# Fitting a nanobody to the toxin RelE

This site on RelE, an addiction module toxin from Alteromonadales, mixes hydrophobic side chains with exposed backbone and lysine-rich loops. A binder must cover the former while replacing the hydrogen bonds that polar groups made with water.

Target sequence: MTEKLKNKHVGTHFTVEHCDKAIDSFEDALVSVSPHKKKKTVTNAIIQLIDRLANGKRMSKENFPQEGNLPQGKGKFNAFKKIPVRAYCWLSTKHPNTYFISHYTYKDKQKLDKRDIDKVHANWNSKEK

Starting nanobody: QVQLQESGGGLVQPGGSLRLSCAASGFTYDGIFMGWFRQAPGKEREFVAASTWGLNTTNYADSVKGRFTISTDNAKNTVYLQMNSLNSGDTAVYYCAATGRRPGLYNRPEAYAYWGQGTQVTVSS

Backbone model:
Amino acid sequence: MTEKLKNKHVGTHFTVEHCDKAIDSFEDALVSVSPHKKKKTVTNAIIQLIDRLANGKRMSKENFPQEGNLPQGKGKFNAFKKIPVRAYCWLSTKHPNTYFISHYTYKDKQKLDKRDIDKVHANWNSKEK
Amino acid sequence: QVQLQESGGGLVQPGGSLRLSCAASGFTYDGIFMGWFRQAPGKEREFVAASTWGLNTTNYADSVKGRFTISTDNAKNTVYLQMNSLNSGDTAVYYCAATGRRPGLYNRPEAYAYWGQGTQVTVSS
């Protein structure tokens, strides 16, 4: 079975859409996932989380926490916390029923860092301005 | 039938705080928006804050950012609005509201199918 991330996923509640190069960032994050067999498990887990989000299914604060601030006081962005790959996303105010996935990163122990905040802000400006 | 009931309004001095509650009944949470709106006399109903219940996502109007916090208690089926640093511009009737699925733009009153009766907040100088 060849499961892969779709650029856009339309569910019962939301569209979950990847920002430019977000899927590329997922492939980059997978490079660090070890052993190789775990890459498929991580990919399937991320696909399942995207499906849950698109269908409005409840997600715990441990698995889908608020992280840093969006620009201009527009709230906070969230993360999919599925060790060792993390995705950052936000709920659009401009695009109806849409969560945007900014990017993925490899994180086994790291807290939110400035590079991730800056990338979320750049992608938010591109989609929301 | 979805029913929403606000409480916690009242008279407060400038700089003061209030916590509004919205008891919800008759609906199942699955990624709907719960929102707070307010209406001053002679003005249109304006967006204050929204949360996606069950998905831990919140948004605020520019006029209340940093002062107001929306939260939910799933066990009590209740949405809260914590209002701090109140000023005279916050005087209004506050309404709790809920959407259905895929409502469009959640910061617009037109997206909300269910409304409470409102609770008066008055900030007196």

All structures and effects on binding were computed, not measured. Numbering is sequential along each chain, and each variant was compared with its template, the best design so far.

## D to S at position 30, L to F at 55, R to D at 101

Binder D30 and R101 contacted target H13, while L55 lay against target F14, L53, G56 and M59. I read the prediction as a large loss for binding. No reliable pose emerged to explain it.

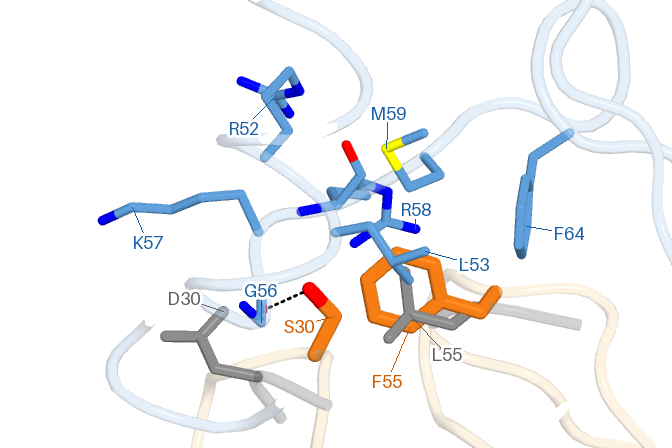
Substitutions at 30 and 55 near target L53 and R58, with old side chains gray, new ones orange and target residues blue. Dashes in these pictures mark polar contacts in a single prediction; the text follows the consensus of the predictions, so the two can differ.

## D to E at position 30, F to S at 33, G to S at 104

The backbones of binder D30 and G104 hydrogen-bonded to target H13 and N97, respectively, and F33 covered target F14 and L91. Predicted binding strongly favored the template. The variant's placement was uncertain, with lost aromatic packing one possible cause.

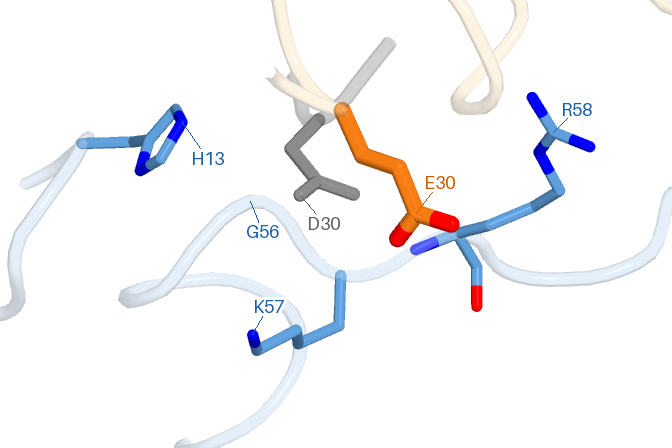
D to E at position 30 near target H13 and R58, overlaid on the template's pose.

## T to V at position 52

Binder T52, in CDR2, grazed target F14, L91 and Y99. Predicted recognition was better, and this variant became the template. V52 packed against target F14, and binder D30 gained a salt bridge to target R58. Replacing a hydroxyl with a methyl probably suited the hydrophobic surroundings.

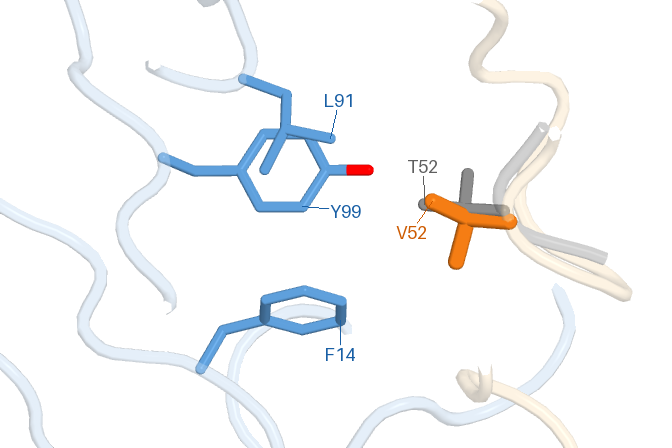
T to V at position 52 beside target F14, L91 and Y99.

## Y to I at position 29, T to N at 57, Y to K at 106

Binder Y29 had no steady partner, T57 contacted target L91 and Y99, and Y106 covered target L91 and T93. The modelled variant was far less able to bind. It had no dependable pose, perhaps because packing around target L91 suffered.

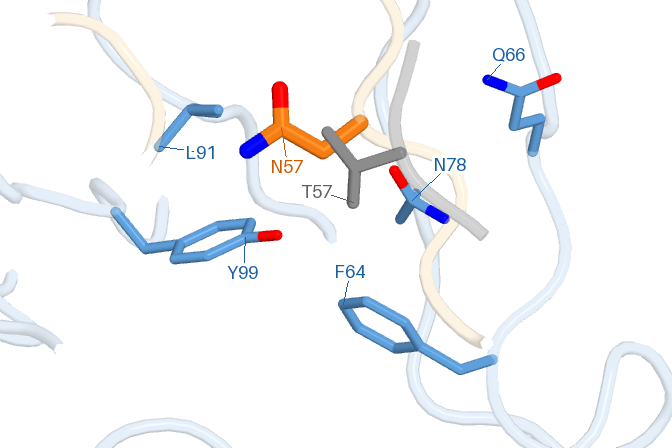
T to N at position 57 near target L91 and Y99, overlaid on the template's pose.

## I to H at position 32, G to V at 54, N to D at 56

Binder I32 brushed target H13, G54 paired backbones with target M59, and N56 contacted target K61, F64 and N78. Computed binding was much lower. Without a trustworthy pose, the cause remained open.

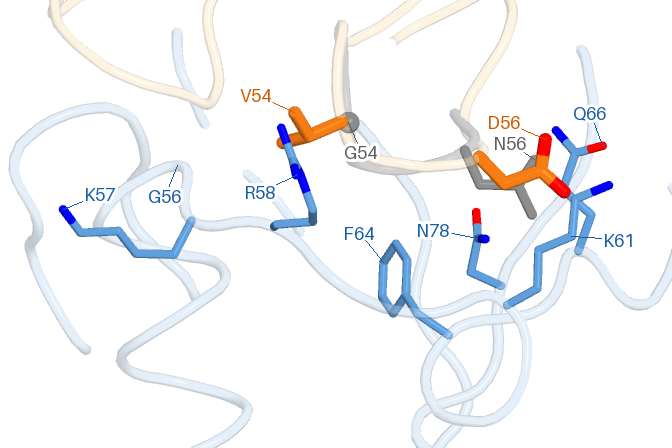
Substitutions at 54 and 56 near target R58, K61 and F64.

## R to T at position 102, G to L at 104

In CDR3, R102 hydrogen-bonded to target T15 and the backbone of G11 and F14, while binder G104 bonded to target N97. To me, the prediction showed a heavy loss for binding. T102 held no lasting contact, and L104 only skimmed target P96 and N97. Threonine was probably too short to replace arginine's network.

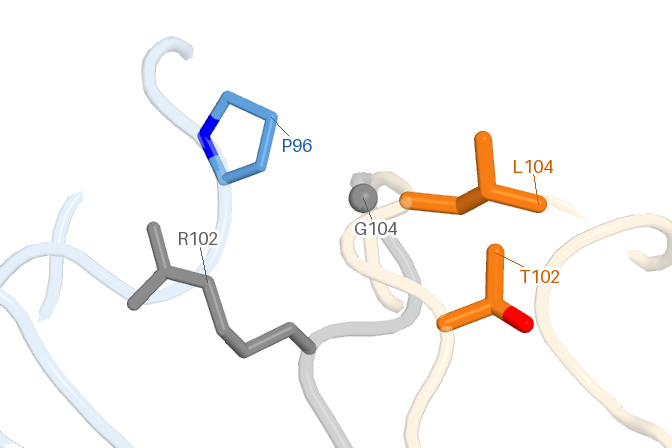
Substitutions at 102 and 104 near target P96, with the template overlaid on the variant's pose.

## G to P at position 54

Binder G54 shared a backbone hydrogen bond with target M59. The template had a wide advantage in predicted binding. P54 lost that bond, and neighboring L55 and N56 each lost a contact. Proline lacks an amide hydrogen and restricts the backbone, either of which could have disturbed CDR2.

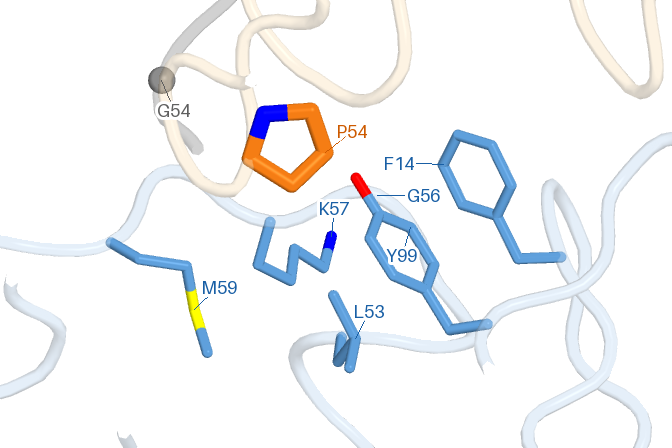
G to P at position 54 near target M59, with the template overlaid on the variant's pose.

## F to I at position 33, N to R at 56, Y to R at 106

Binder F33 and Y106 both covered target L91, and N56 bonded to target F64 and N78. Modelled recognition was far poorer. Both arginines found target backbone partners, but I33 scarcely reached target F14. The new bonds apparently could not make up for the lost contacts.

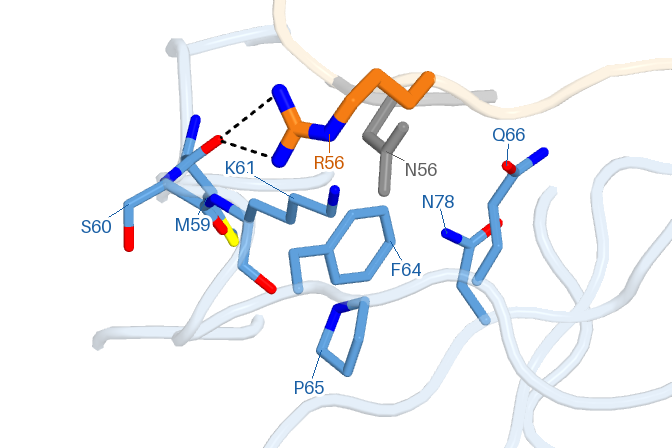
N to R at position 56 near target M59, S60 and K61.

## D to N at position 30, N to Q at 56, Y to Q at 106

Binder D30 paired with target R58, N56 bonded to target F64, and Y106 covered target L91 and T93. This variant was expected to be less able to bind. The salt bridge and the target T93 contact disappeared, and Q56 bonded to target M59 instead. Any of these could have contributed.

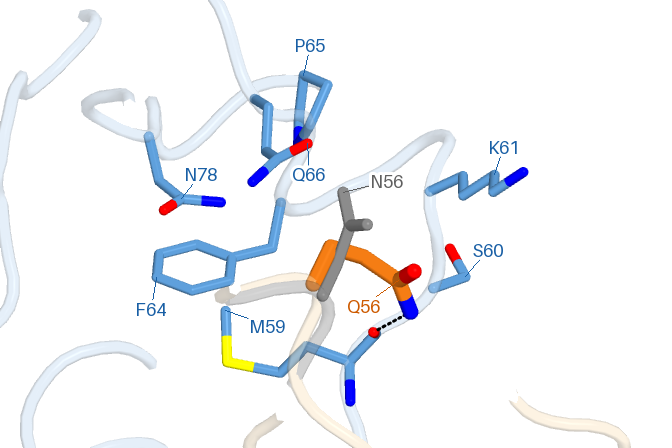
N to Q at position 56 near target M59 and K61.

## N to F at position 56

Binder N56 lay against target K61 and bonded to the backbone of target F64. Predicted binding was lower. F56 rested on target S60 and K61 but lost the F64 bond, suggesting that polar bonding mattered more here than bulk.

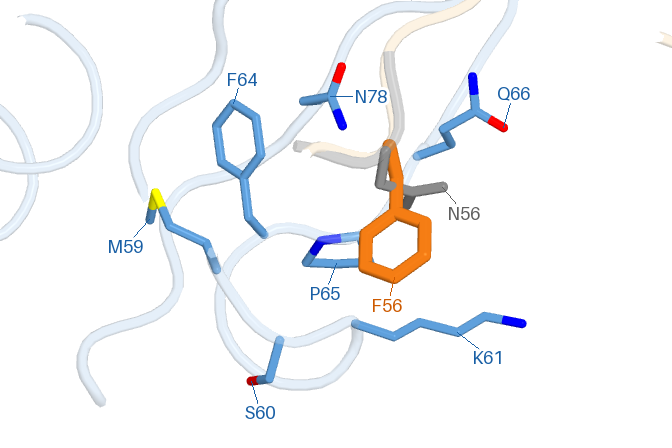
N to F at position 56 near target S60, K61 and F64.

## N to R at position 59, P to T at 103

Binder N59 bonded to the backbone of target K74, and P103 grazed target N97. I count this as a predicted gain for binding, and both substitutions entered the template. R59 bonded to the backbone of target K74, K76 and L91, while T103 stayed peripheral. Arginine's reach and multiple donors offered a likely explanation, though it was not tested alone.

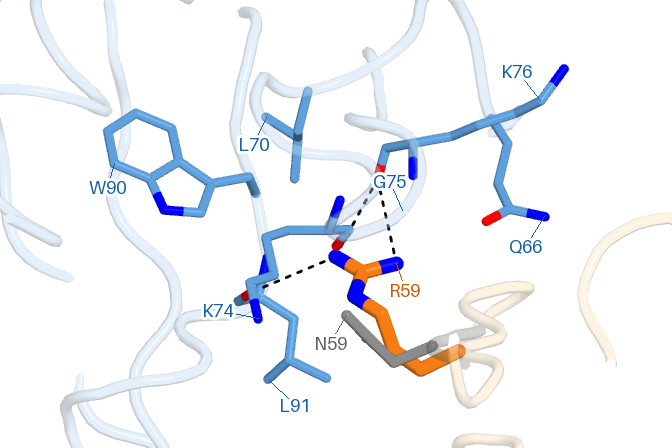
N to R at position 59 among target K74, K76 and L91.

## T to Y at position 57, R to V at 102

Binder T57 bonded to target N78 and Y99, and R102 spanned target G11 to T15. Computed binding heavily favored the template. No convincing pose was found, but crowding at 57 or lost bonds at 102 were plausible causes.

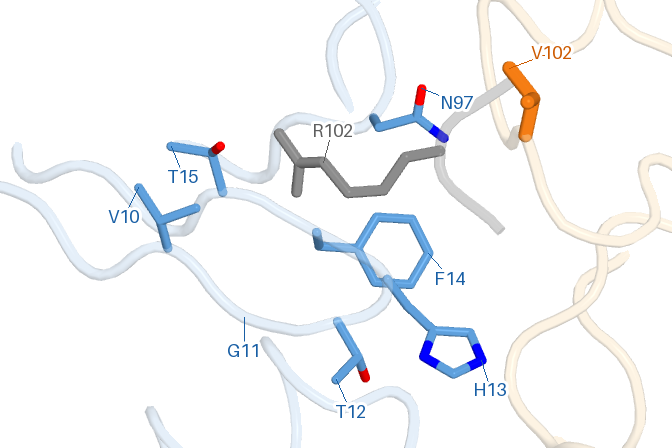
R to V at position 102 near target G11 to T15, overlaid on the template's pose.

## N to D at position 56, L to Q at 105

Binder N56 contacted target K61, F64 and N78, and L105 leaned on target P96. Predicted recognition was intact but no better, so the template stayed. D56 bonded to target Q66 and Q105 to the backbone of target T93, while CDR1 lost its bonds to target G56 and R58. Gains and losses may have cancelled.

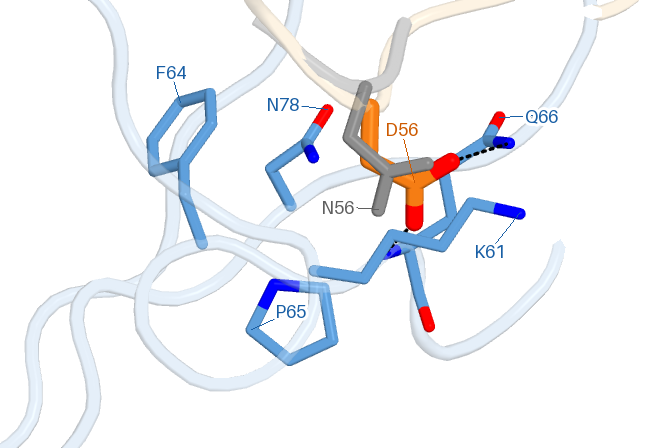
N to D at position 56 near target K61 and Q66.

## T to E at position 58, L to I at 105, N to L at 107

Binder T58 bonded to target Q66, L105 touched target P96, and N107 hardly reached target T93. The variant was predicted to be better able to bind and became the template. E58 and I105 kept those partners, L107 packed against target T93, and binder N56 gained bonds to target Q66. Added packing and bonding may both have helped.

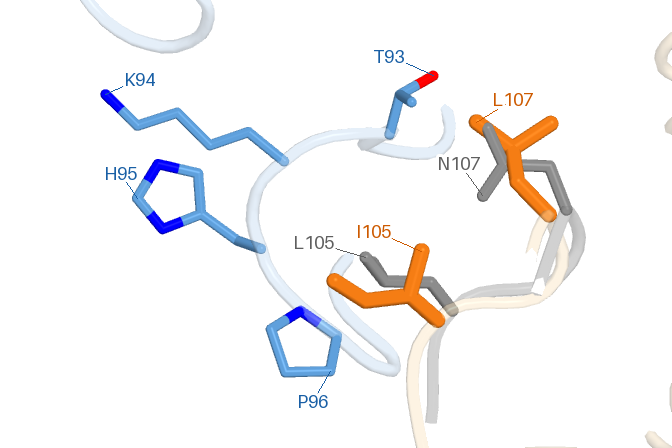
Substitutions at 105 and 107 beside target T93 and P96.

## R to Y at position 59

Binder R59 bridged the backbone of target K74, K76 and L91. Modelled binding was much lower. Y59 kept the bond to target L91 and touched T93, but released K74 and K76. A lone hydroxyl presumably could not replace the branching guanidinium group.

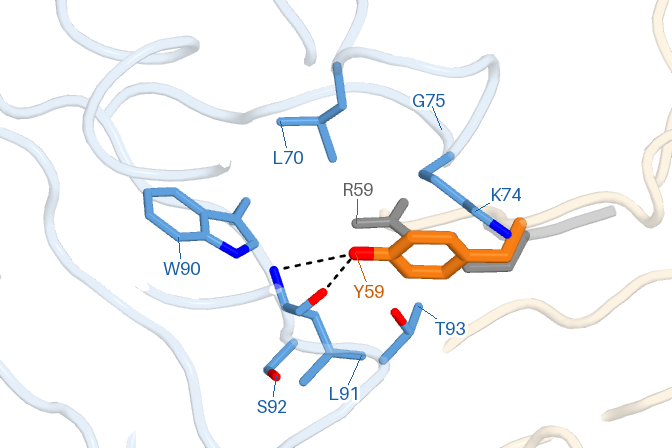
R to Y at position 59 near target K74, L91 and T93.

## L to V at position 55, R to K at 59, I to T at 105

Binder L55 nestled against target F14, L53, G56 and M59, R59 held the target backbone, and I105 met target P96. As I see it, this was a large predicted loss for binding. V55 lost target F14 and G56, K59 lost target K76, and T105 had no steady partner. Each smaller side chain may have fallen short.

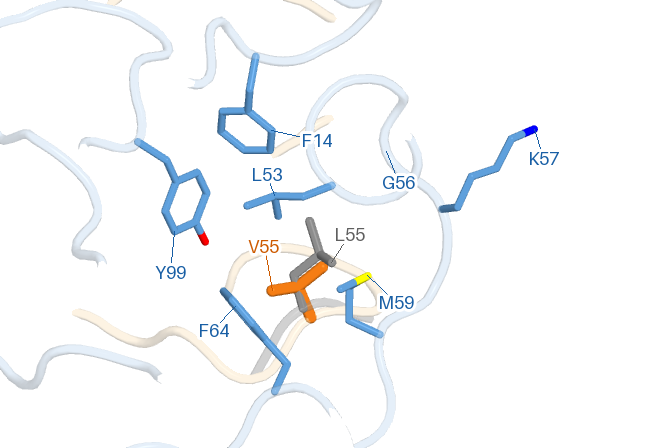
L to V at position 55 near target F14, L53 and M59.

## I to D at position 32, N to S at 56, G to W at 104

Binder I32 skimmed target H13, N56 bonded to target F64, Q66 and N78, and G104 to target N97. The template held a large advantage in predicted binding. The variant could not be placed reliably, though tryptophan may have crowded CDR3.

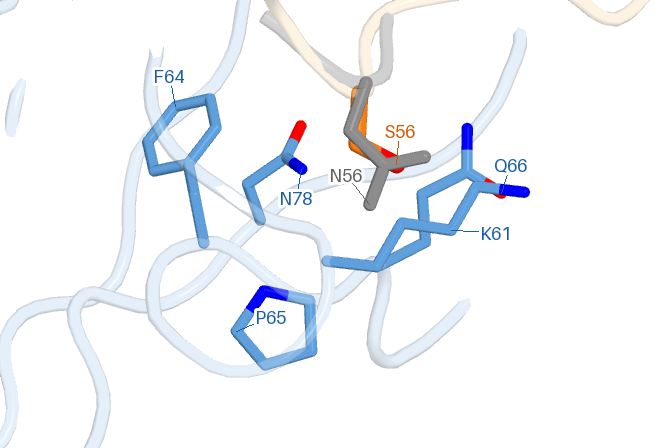
N to S at position 56 near target F64, Q66 and N78.

## R to Q at position 102, G to T at 104

Binder R102 lay along target G11 to T15, and G104 bonded to target N97. Computed recognition was far poorer. Q102 made no persistent contact, and T104 touched target P96 without the N97 bond. Either loss could have been responsible.

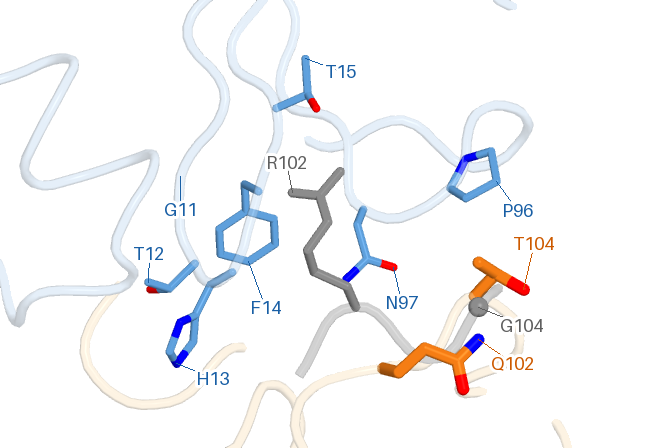
Substitutions at 102 and 104 near target T15, P96 and N97.

## The resulting design

The best design carried V52, E58, R59, T103, I105 and L107, and was predicted to bind far better than the starting nanobody.

Final sequence: QVQLQESGGGLVQPGGSLRLSCAASGFTYDGIFMGWFRQAPGKEREFVAASVWGLNTERYADSVKGRFTISTDNAKNTVYLQMNSLNSGDTAVYYCAATGRRTGIYLRPEAYAYWGQGTQVTVSS

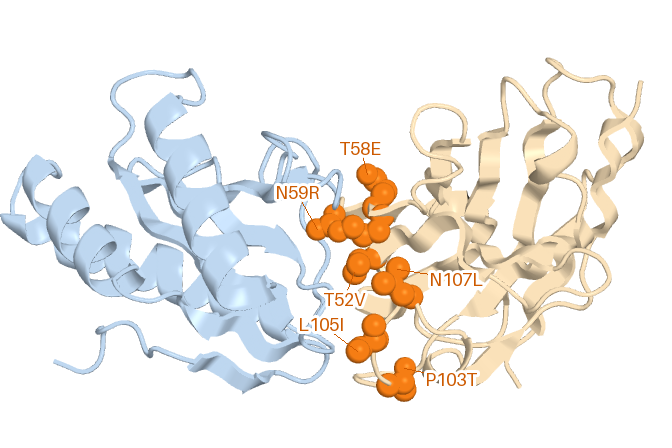
The final complex, with the target pale blue, the binder pale orange and substituted side chains as orange spheres.

## What this target wants

The predictions favored hydrophobic binder residues around target F14 and L91, namely F33, V52, L55 and Y106, with I105 and L107 against target P96 and T93. They also favored arginines at binder positions 59 and 102 for bonding to exposed backbone, and a short polar side chain at 56, asparagine or possibly aspartate.

Single substitutions argued against proline at binder position 54 and aromatic rings at 56 and 59. Every variant replacing binder D30, F33, L55, T57, R102, G104 or Y106 also had weaker predicted binding, but those substitutions came in groups, so the case for keeping each is less direct.